# Nanobody edits against a carrier domain-containing protein

The target is a carrier domain-containing protein from Hyphomicrobiales.

Target sequence: MTIETRRIVVDALQKAMGTFDNSELSARLNDPAGNVALSELGLDSLTGIEWCMEIETATGLELDPAVLGRLDTLSAFVAHVAGRIEAK

Starting nanobody, numbered sequentially along the chain: QVQLVESGGGLVQAGGSLRLSCAASGSSLSSYDIGWYRQAPGKQRDFLAVINGGGRTLYADSVKGRFTISRDNAKNTAYLQMNSLKVEDTAVYYCAALREGEFAFDYWGQGTQVTVSS

Modelled complex:
């Protein structure tokens, strides 16, 4: 569940922001156990909104981008999304 | 801090066009991303479009190609041009402001009614 959810979330990120030049960051994004701080992603407001919209397309969720301002890590955001999928 | 007032709503025939305005006061819009939302009776509020300070835009699929968001920072105003209107576009339309670097729209207008008749 969480590993599959992480793949959905990371695929959506790449659709919203494109590929990352940093190969070390890319490797951590694609590692199910990879530690990534959200601050490392270089998000701005629009890319955060677009990221959430791409997740909504993939999952059928309604997802509030405001949560990105309250979470520190990719794993925390993946857990939030996984929790929303389970609640549906 | 920033106050927003929508205008330009009204009654229009299907296939017609309207331009909504979002006038800001209390602060310059240059520090904000501006979004448009709508809410029909009994439905949740729907995202339509957002434009950032640099002019980059993002649209919901339901309105892409028909609606255009723009801004005029000198007039402290944002706009939503709505073309090819359909009956299902009937709703109260809201503008909202989001401070650059944040993800929550904290400032909302009171809304303007758009009614599309067949």
């Amino acid at each position: 569940m969480t590993i599959e959810t992480r793949r959905i979330v990371v695929d959506a990120l790449q659709k919203a922001m494109g590929t990352f030049d940093n190969s070390e960051l890319s490797a951590r994004l694609n590692d199910p156990a990879g530690n990534v701080a959200l601050s490392e992603l270089g998000l701005d407001s629009l890319t955060g909104i677009e990221w959430c919209m791409e997740i909504e397309t993939a999952t059928g969720l309604e997802l509030d981008p405001a949560v990105l301002g309250r979470l520190d890590t990719l794993s925390a955001f993946v857990a939030h999304v996984a929790g929303r999928i389970e609640a549906k | 801090q920033v106050q927003l007032v929508e205008s330009g709503g009204g009654l229009v025939q299907a296939g017609g066009s309207l331009r909504l305005s979002c006038a800001a006061s209390g602060s310059s819009l240059s520090s904000y991303d501006i979004g448009w939302y709508r809410q029909a009776p009994g439905k949740q509020r729907d995202f339509l479009a957002v434009i950032n300070g640099g002019g980059r835009t993002l649209y919901a699929d339901s309105v892409k190609g028909r609606f255009t968001i723009s801004r005029d920072n000198a007039k402290n105003t944002a706009y939503l041009q709505m073309n090819s209107l359909k009956v299902e576009d009937t709703a109260v339309y809201y503008c909202a402001a989001l401070r650059e670097g944040e993800f929550a729209f904290d400032y909302w207008g009171q809304g303007t009614q758009v009614t599309v008749s067949s």

All structures and binding outcomes described here are computed predictions rather than measurements.

## D33L and F103I

The starting design is the first incumbent. Its Asp33, in CDR1, grazes target Ser45 and Leu46, while Phe103, in CDR3, lies against target Leu43, Ser45, Gly48, Pro65, Leu68 and Gly69. Both become aliphatic.

Next to the incumbent, this variant is predicted to bind far worse, and it has no reliable placement on the target. Isoleucine may be unable to cover the surface that the flat ring spans, although D33L could also contribute.

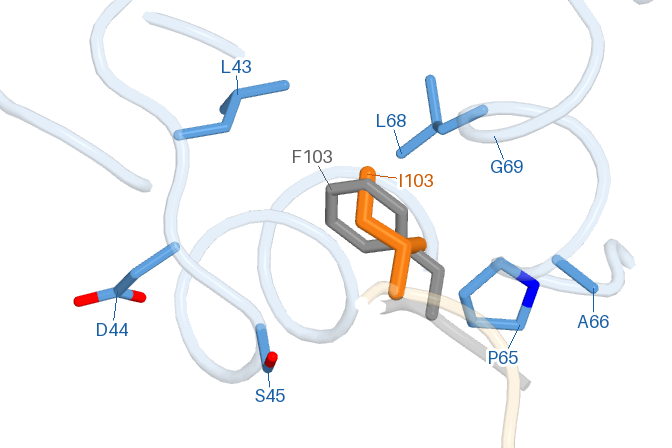
F103I is shown near target Ser45, Pro65 and Leu68, with the old side chain gray, the new one orange and target residues blue. Throughout, dashed lines are the polar contacts of just the one model drawn; a bond that most other predictions lack is treated as absent in the text.

## R56H and G101T

In CDR2, Arg56 forms a salt bridge with target Asp44 and leans on target Leu46. In CDR3, the backbone of Gly101 hydrogen-bonds to target Ser45.

Carrying R56H and G101T, the modelled complex appears far less stable than the incumbent, and its arrangement is uncertain. Histidine is shorter than arginine and mostly uncharged, so it probably cannot sustain the salt bridge. Threonine may also constrain the loop.

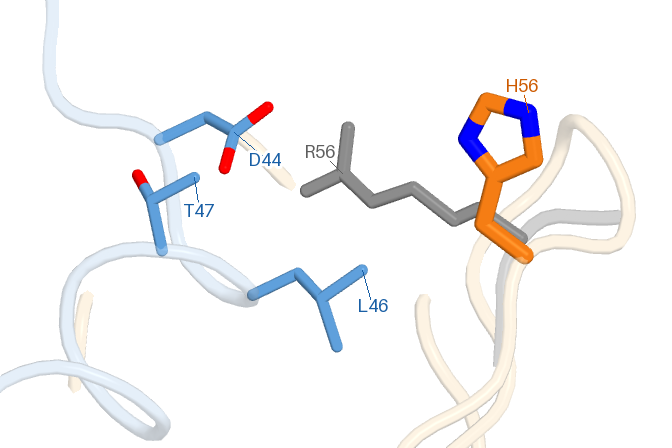
R56H is shown beside target Asp44, Leu46 and Thr47.

## R56G, L58S and F103H

This variant edits Arg56, the partner of target Asp44, and Phe103, whose contacts include target Pro65 and Leu68. It also replaces CDR2 Leu58, which rests against Ile49, Glu50 and Met53 on a target helix.

The predicted binding outlook is strongly negative, with no dependable pose. Losing both a positive charge and considerable nonpolar surface is a plausible cause, but the edits cannot be judged separately.

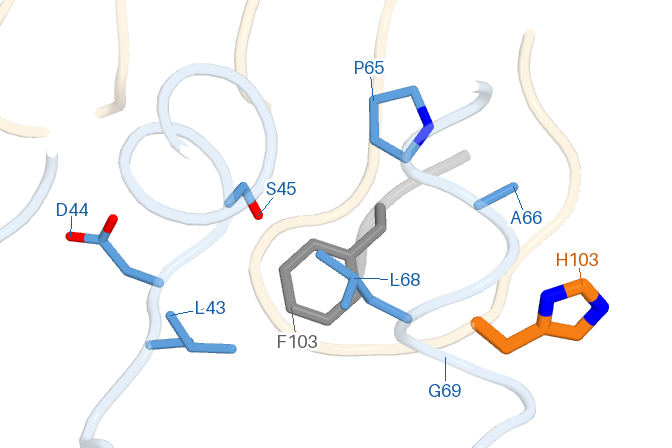
F103H is shown near target Ser45, Pro65 and Leu68, with the variant superimposed on the earlier design's pose.

## D33N and G53S

The binder's Asp33, at the edge of target Ser45 and Leu46, becomes its neutral amide counterpart. The binder's Gly53, in CDR2, has no stable target contact and becomes serine.

Together, D33N and G53S are expected to raise affinity, and the variant becomes the incumbent. Asn33 hydrogen-bonds to target Ser45 and settles against Leu46, while Ser53 makes no lasting contact. The binder's Arg99 and Glu100 also gain hydrogen bonds with target Ser45. A neutral amide probably suits this site because it costs less to bury than a carboxylate, though an indirect effect of Ser53 remains possible.

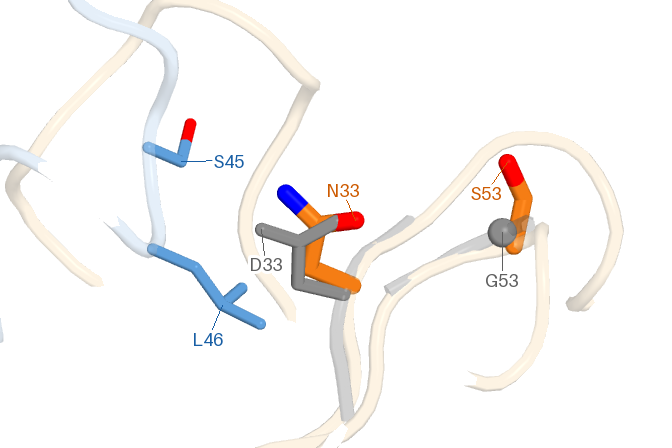
D33N and G53S are shown with target Ser45 and Leu46.

## L58V, L98I and G101F

The binder's Leu58 contacts target Ile49, Glu50 and Met53. In CDR3, Leu98 lies against target Ser45, to which the Gly101 backbone is hydrogen-bonded.

This variant is predicted to bind the target better and takes over as the incumbent. Val58 touches target Leu46, Glu50 and Met53, while the binder's Phe47 and Val50 now reach target Ile49. Ile98 stays against target Ser45, and Phe101 meets target Asp44. A backbone-to-backbone hydrogen bond from Glu100 to target Ser45 replaces the earlier bonds from binder positions 99 to 102. The smaller valine may let its neighbors approach the helix, but no edit is isolated.

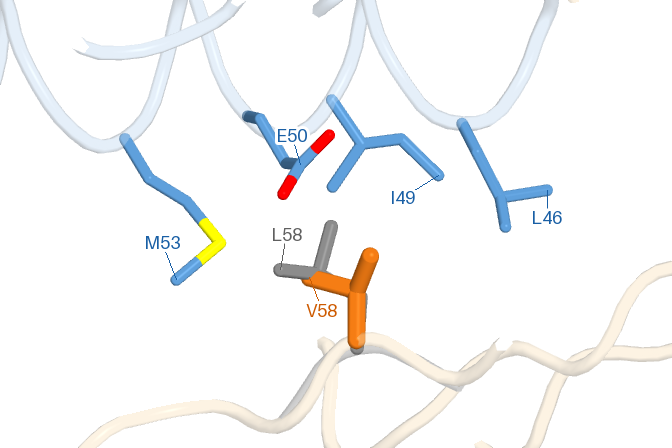
L58V is shown against target Leu46, Ile49, Glu50 and Met53.

## R56N and A104V

In the incumbent, Arg56 still leans on target Leu46, but its salt bridge is now with target Glu50. Ala104, in CDR3, touches target Ala66.

Next to the incumbent, the R56N and A104V variant is predicted to bind far worse. Val104 keeps its contact, but Asn56 has no salt bridge and only brushes target Leu46, which the binder's Asn33 also ceases to rest against. These losses suggest that arginine's length and charge help hold this side of the interface.

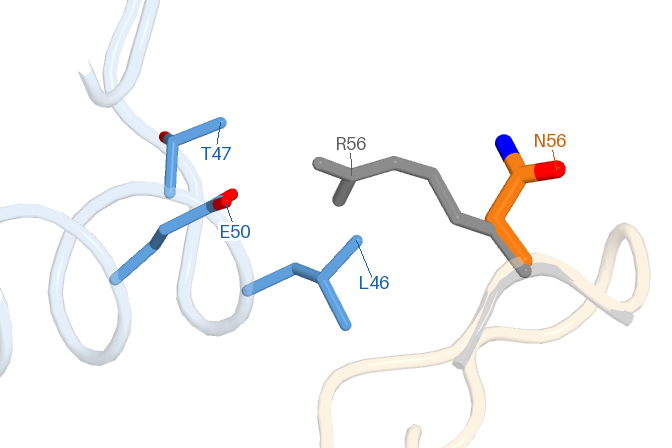
R56N is shown near target Leu46, Thr47 and Glu50.

## R99K, F101T and F103W

All three edits fall in CDR3. Arg99 grazes target Ser45, and Phe101 rests on target Asp44. Phe103 contacts target Leu43, Asp44, Ser45, Gly48, Ala66, Leu68 and Gly69, with a backbone-to-backbone hydrogen bond to Ala66.

With these edits, the computed complex appears much less stable than the incumbent and cannot be positioned reliably. Tryptophan may be too bulky for the space around phenylalanine, and threonine offers less surface at position 101, so aromatic character at 103 does not by itself secure the interface.

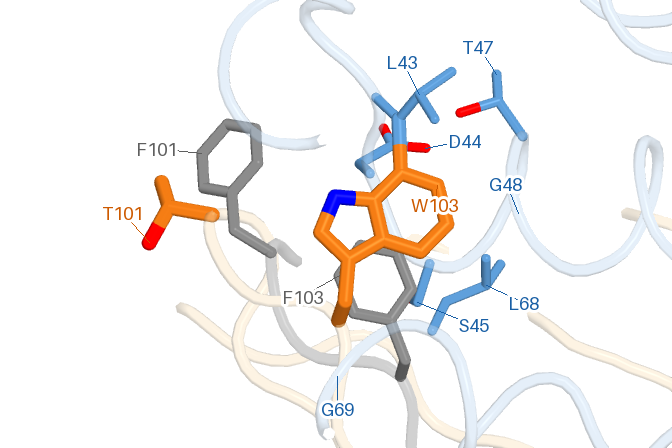
F103W and F101T are shown near target Leu43, Asp44, Ser45 and Leu68.

## N33D and F101M

The binder's Asn33, which hydrogen-bonds to target Ser45 and touches Leu46, reverts to aspartate. Phe101, lying against target Asp44, becomes methionine.

The predicted outlook for binding is strongly negative. Asp33 retains the hydrogen bond but loses its contact with target Leu46, and Met101 only skims target Leu43 and Asp44. A negative charge near an acidic target loop and the loss of a rigid ring could each be responsible.

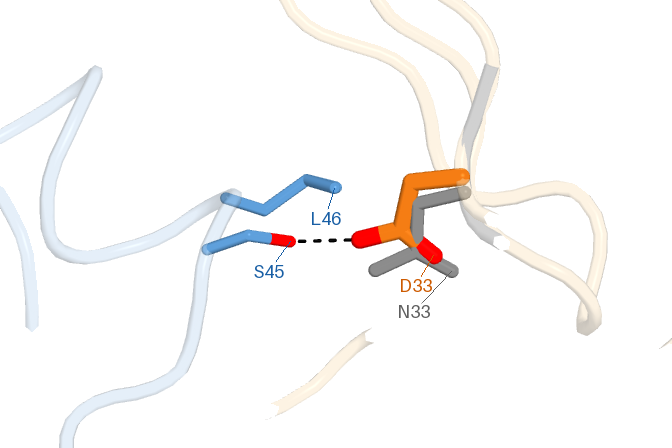
N33D is shown beside target Ser45 and Leu46.

## V50L and R56Q

Both edits lie in CDR2. The binder's Val50 sits against target Leu46 and Ile49, while Arg56 touches target Leu46 and pairs with target Glu50.

V50L and R56Q together are expected to lower affinity sharply. The binder's Leu50 keeps valine's partners, but Gln56 lacks the salt bridge and scarcely reaches target Leu46. The binder's Asn33 also loses hold of that leucine. The resemblance to the R56N variant points toward the missing arginine, although crowding by Leu50 cannot be excluded.

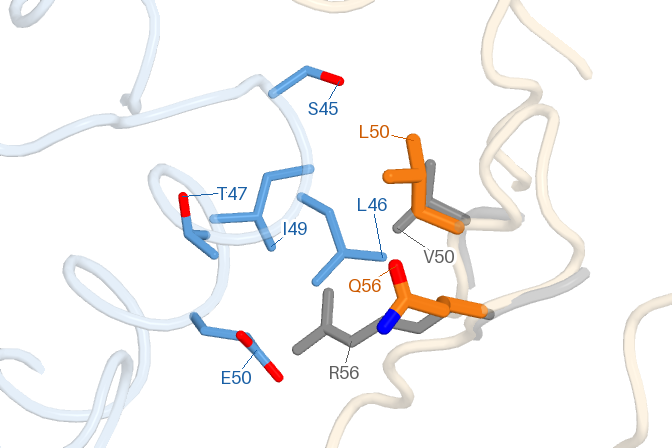
V50L and R56Q are shown with target Leu46, Ile49 and Glu50.

## V50P, F103T and F105Y

The binder's Val50 and CDR3 Phe105 both contact target Ile49, and Val50 also touches target Leu46. Phe103 spans the patch that includes target Gly48 and Leu68.

This variant is predicted to bind far worse, and no trustworthy pose emerges. Proline may distort the strand carrying binder position 50, threonine removes the ring at 103, and tyrosine adds a hydroxyl near a nonpolar contact. Any of these could be damaging.

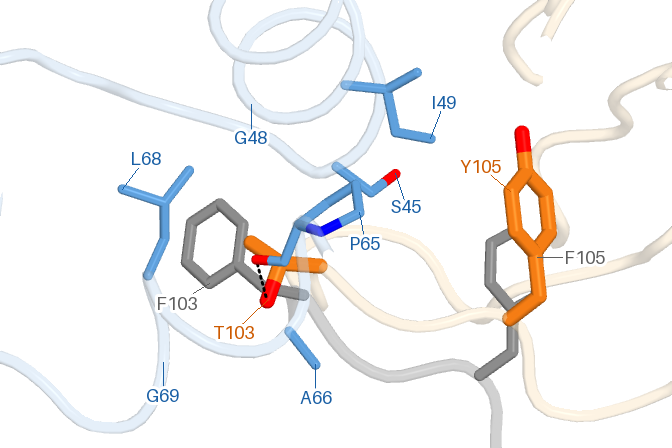
F103T and F105Y are shown near target Gly48, Ile49, Pro65 and Leu68.

## N33D and R99K

The binder's Asn33, engaged with target Ser45 and Leu46, again becomes aspartate. Arg99, only marginally in contact with target Ser45, becomes lysine.

Compared with the incumbent, the variant is predicted to bind much worse. Both new residues keep their predecessors' contacts, so the contacts do not explain the result. Aspartate at 33 is shared with the N33D and F101M variant, which suggests that its charge is costly even when the hydrogen bond survives.

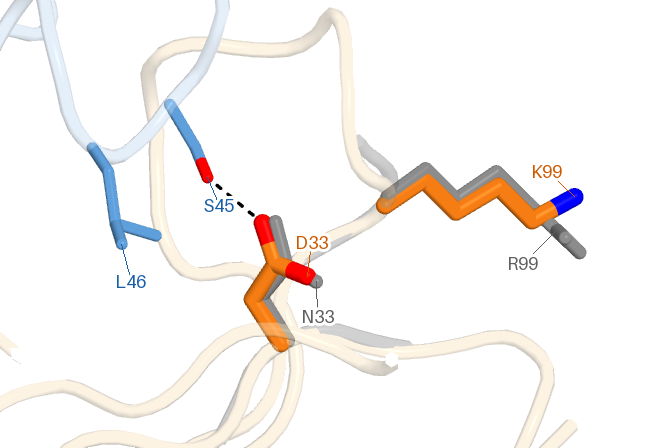
N33D and R99K are shown with target Ser45 and Leu46.

## R56V, E100K and F103M

The binder's Arg56 pairs with target Glu50, and Phe103 covers the patch around target Gly48 and Leu68. Glu100, in CDR3, bonds backbone to backbone with target Ser45, while its charge sits close to the like charge of target Asp44.

Carrying these edits, the modelled complex appears far less stable than the incumbent, with no well-defined pose. Lysine might relieve the repulsion, but any such benefit is probably overwhelmed by the loss of both the arginine and the ring.

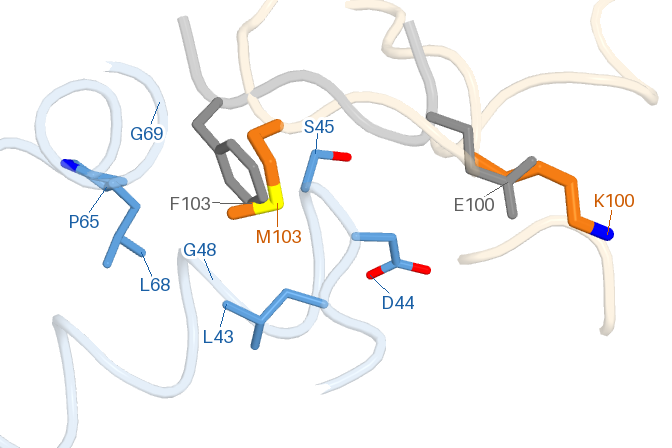
F103M and E100K are shown near target Asp44, Ser45, Gly48 and Leu68.

## A104E and D106K

In CDR3, Ala104 touches target Ala66, while Asp106 has no persistent target contact. The edits add a negative charge at 104 and reverse the charge at 106.

The predicted binding outlook is positive, and this variant becomes the incumbent. Glu104 keeps the contact with target Ala66 and adds a salt bridge to Arg70 on the same helix. That pairing is the most direct explanation. Lys106 makes no steady contact, but could help at a distance, since the target is acidic overall.

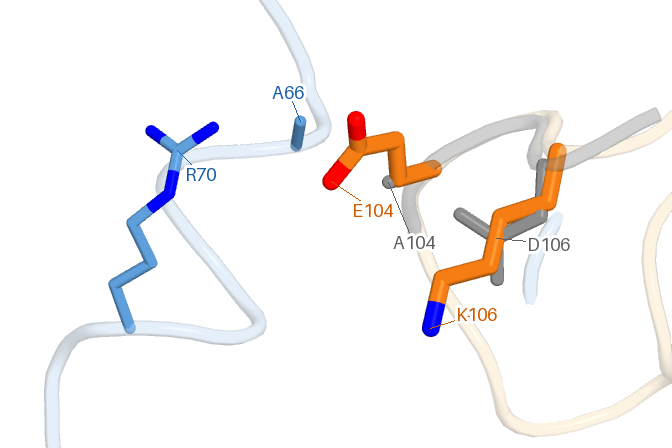
A104E and D106K are shown with target Ala66 and Arg70.

## N33L, V58I and F103L

The binder's Asn33 hydrogen-bonds to target Ser45 and touches Leu46, and Val58 meets target Leu46, Glu50 and Met53. Phe103 now contacts target Leu43, Asp44, Ser45, Gly48 and Leu68, retaining its backbone bond to Ala66.

These edits are expected to reduce affinity greatly, and the binder's placement becomes uncertain. Leucine cannot supply the side-chain hydrogen bond at 33 or a flat face at 103, so hydrophobicity alone seems insufficient. The effect of Ile58 cannot be separated.

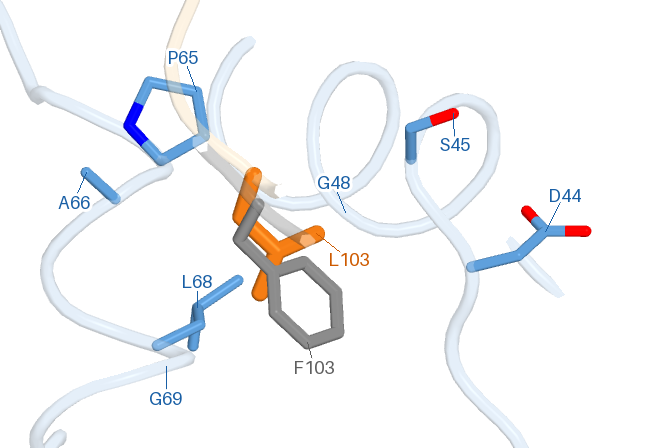
F103L is shown near target Ser45, Gly48, Ala66 and Leu68.

## V58L and F101N

The binder's Val58, against target Leu46, Glu50 and Met53, returns to leucine. Phe101, against target Asp44, becomes asparagine.

The variant is predicted to bind the target worse. Leu58 adds a contact with target Ile49, but Asn101 holds no steady contact, and the binder's Asn33 slips from target Leu46. The lost ring may matter, or the longer leucine may displace its neighbors.

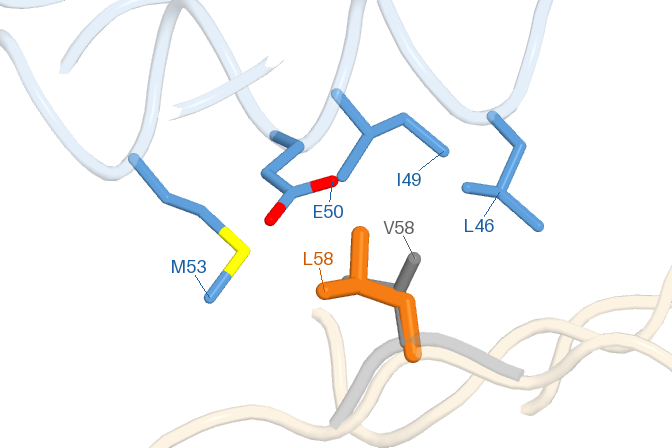
V58L is shown against target Leu46, Ile49, Glu50 and Met53.

## V58L and I98L

Val58, touching target Leu46, Glu50 and Met53, and Ile98, touching target Ser45, both revert to the starting leucines.

Next to the incumbent, this variant is predicted to bind far worse. Leu58 trades target Leu46 for Ile49, Leu98 stays against target Ser45, and the binder's Glu100 gains a backbone hydrogen bond to that serine. These modest shifts do not explain so large a decline. Since Phe101 is retained, the result suggests that Val58, Ile98 or both contribute to the fit in their own right.

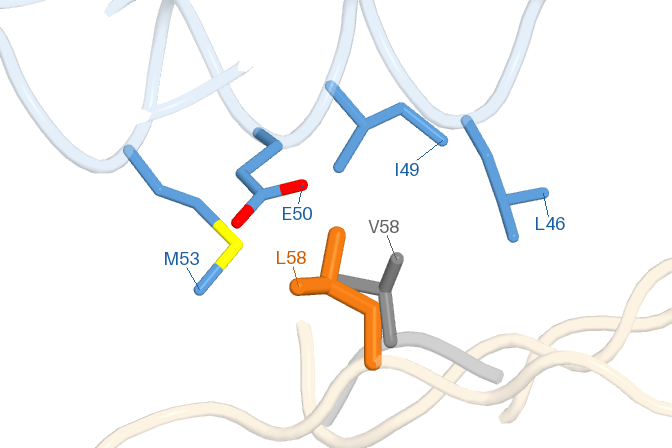
V58L is shown in this variant with target Leu46, Ile49, Glu50 and Met53.

## The resulting design

The best design carries D33N, G53S, L58V, L98I, G101F, A104E and D106K. It is predicted to bind far better than the starting nanobody, and its interface is modelled with confidence.

Final sequence: QVQLVESGGGLVQAGGSLRLSCAASGSSLSSYNIGWYRQAPGKQRDFLAVINSGGRTVYADSVKGRFTISRDNAKNTAYLQMNSLKVEDTAVYYCAAIREFEFEFKYWGQGTQVTVSS

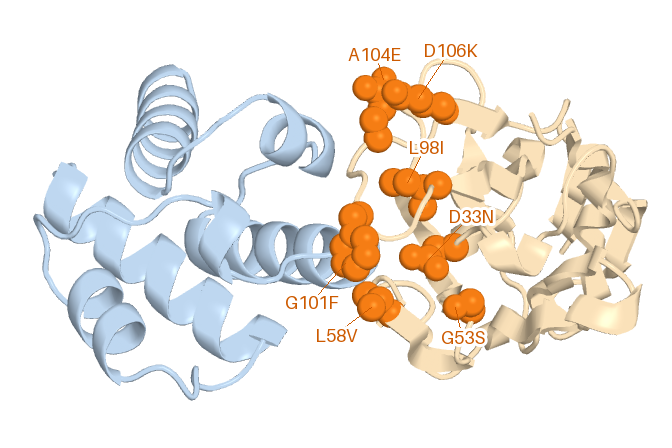
The whole final complex is shown with the target pale blue, the binder pale orange and the side chains that differ from the start as orange spheres.

## What the target wants from a binder

The predictions favor a binder that surrounds target Ser45 and Leu46. Binder position 33 does best with a neutral hydrogen-bonding amide, supported by Ile98 and the Glu100 backbone at the serine and by Asn52 at the leucine. The binder's Phe47, Val50, Val58 and Phe105 cover the nonpolar face formed by target Leu46, Ile49 and Met53, with compact valine apparently preferred at 58.

In CDR3, the predictions favor Phe103 over the patch around target Gly48 and Leu68, and Phe101 against target Asp44. They also favor complementary charges on either side, with the binder's Arg56 paired to target Glu50 and Glu104 to target Arg70.

The changes to avoid are replacing Arg56 or Phe103, placing aspartate or leucine at 33, enlarging Val58 and giving up the ring at 101. Because every variant combines edits, these preferences are inferences, best supported at positions 56 and 103, where varied replacements consistently accompany large predicted losses.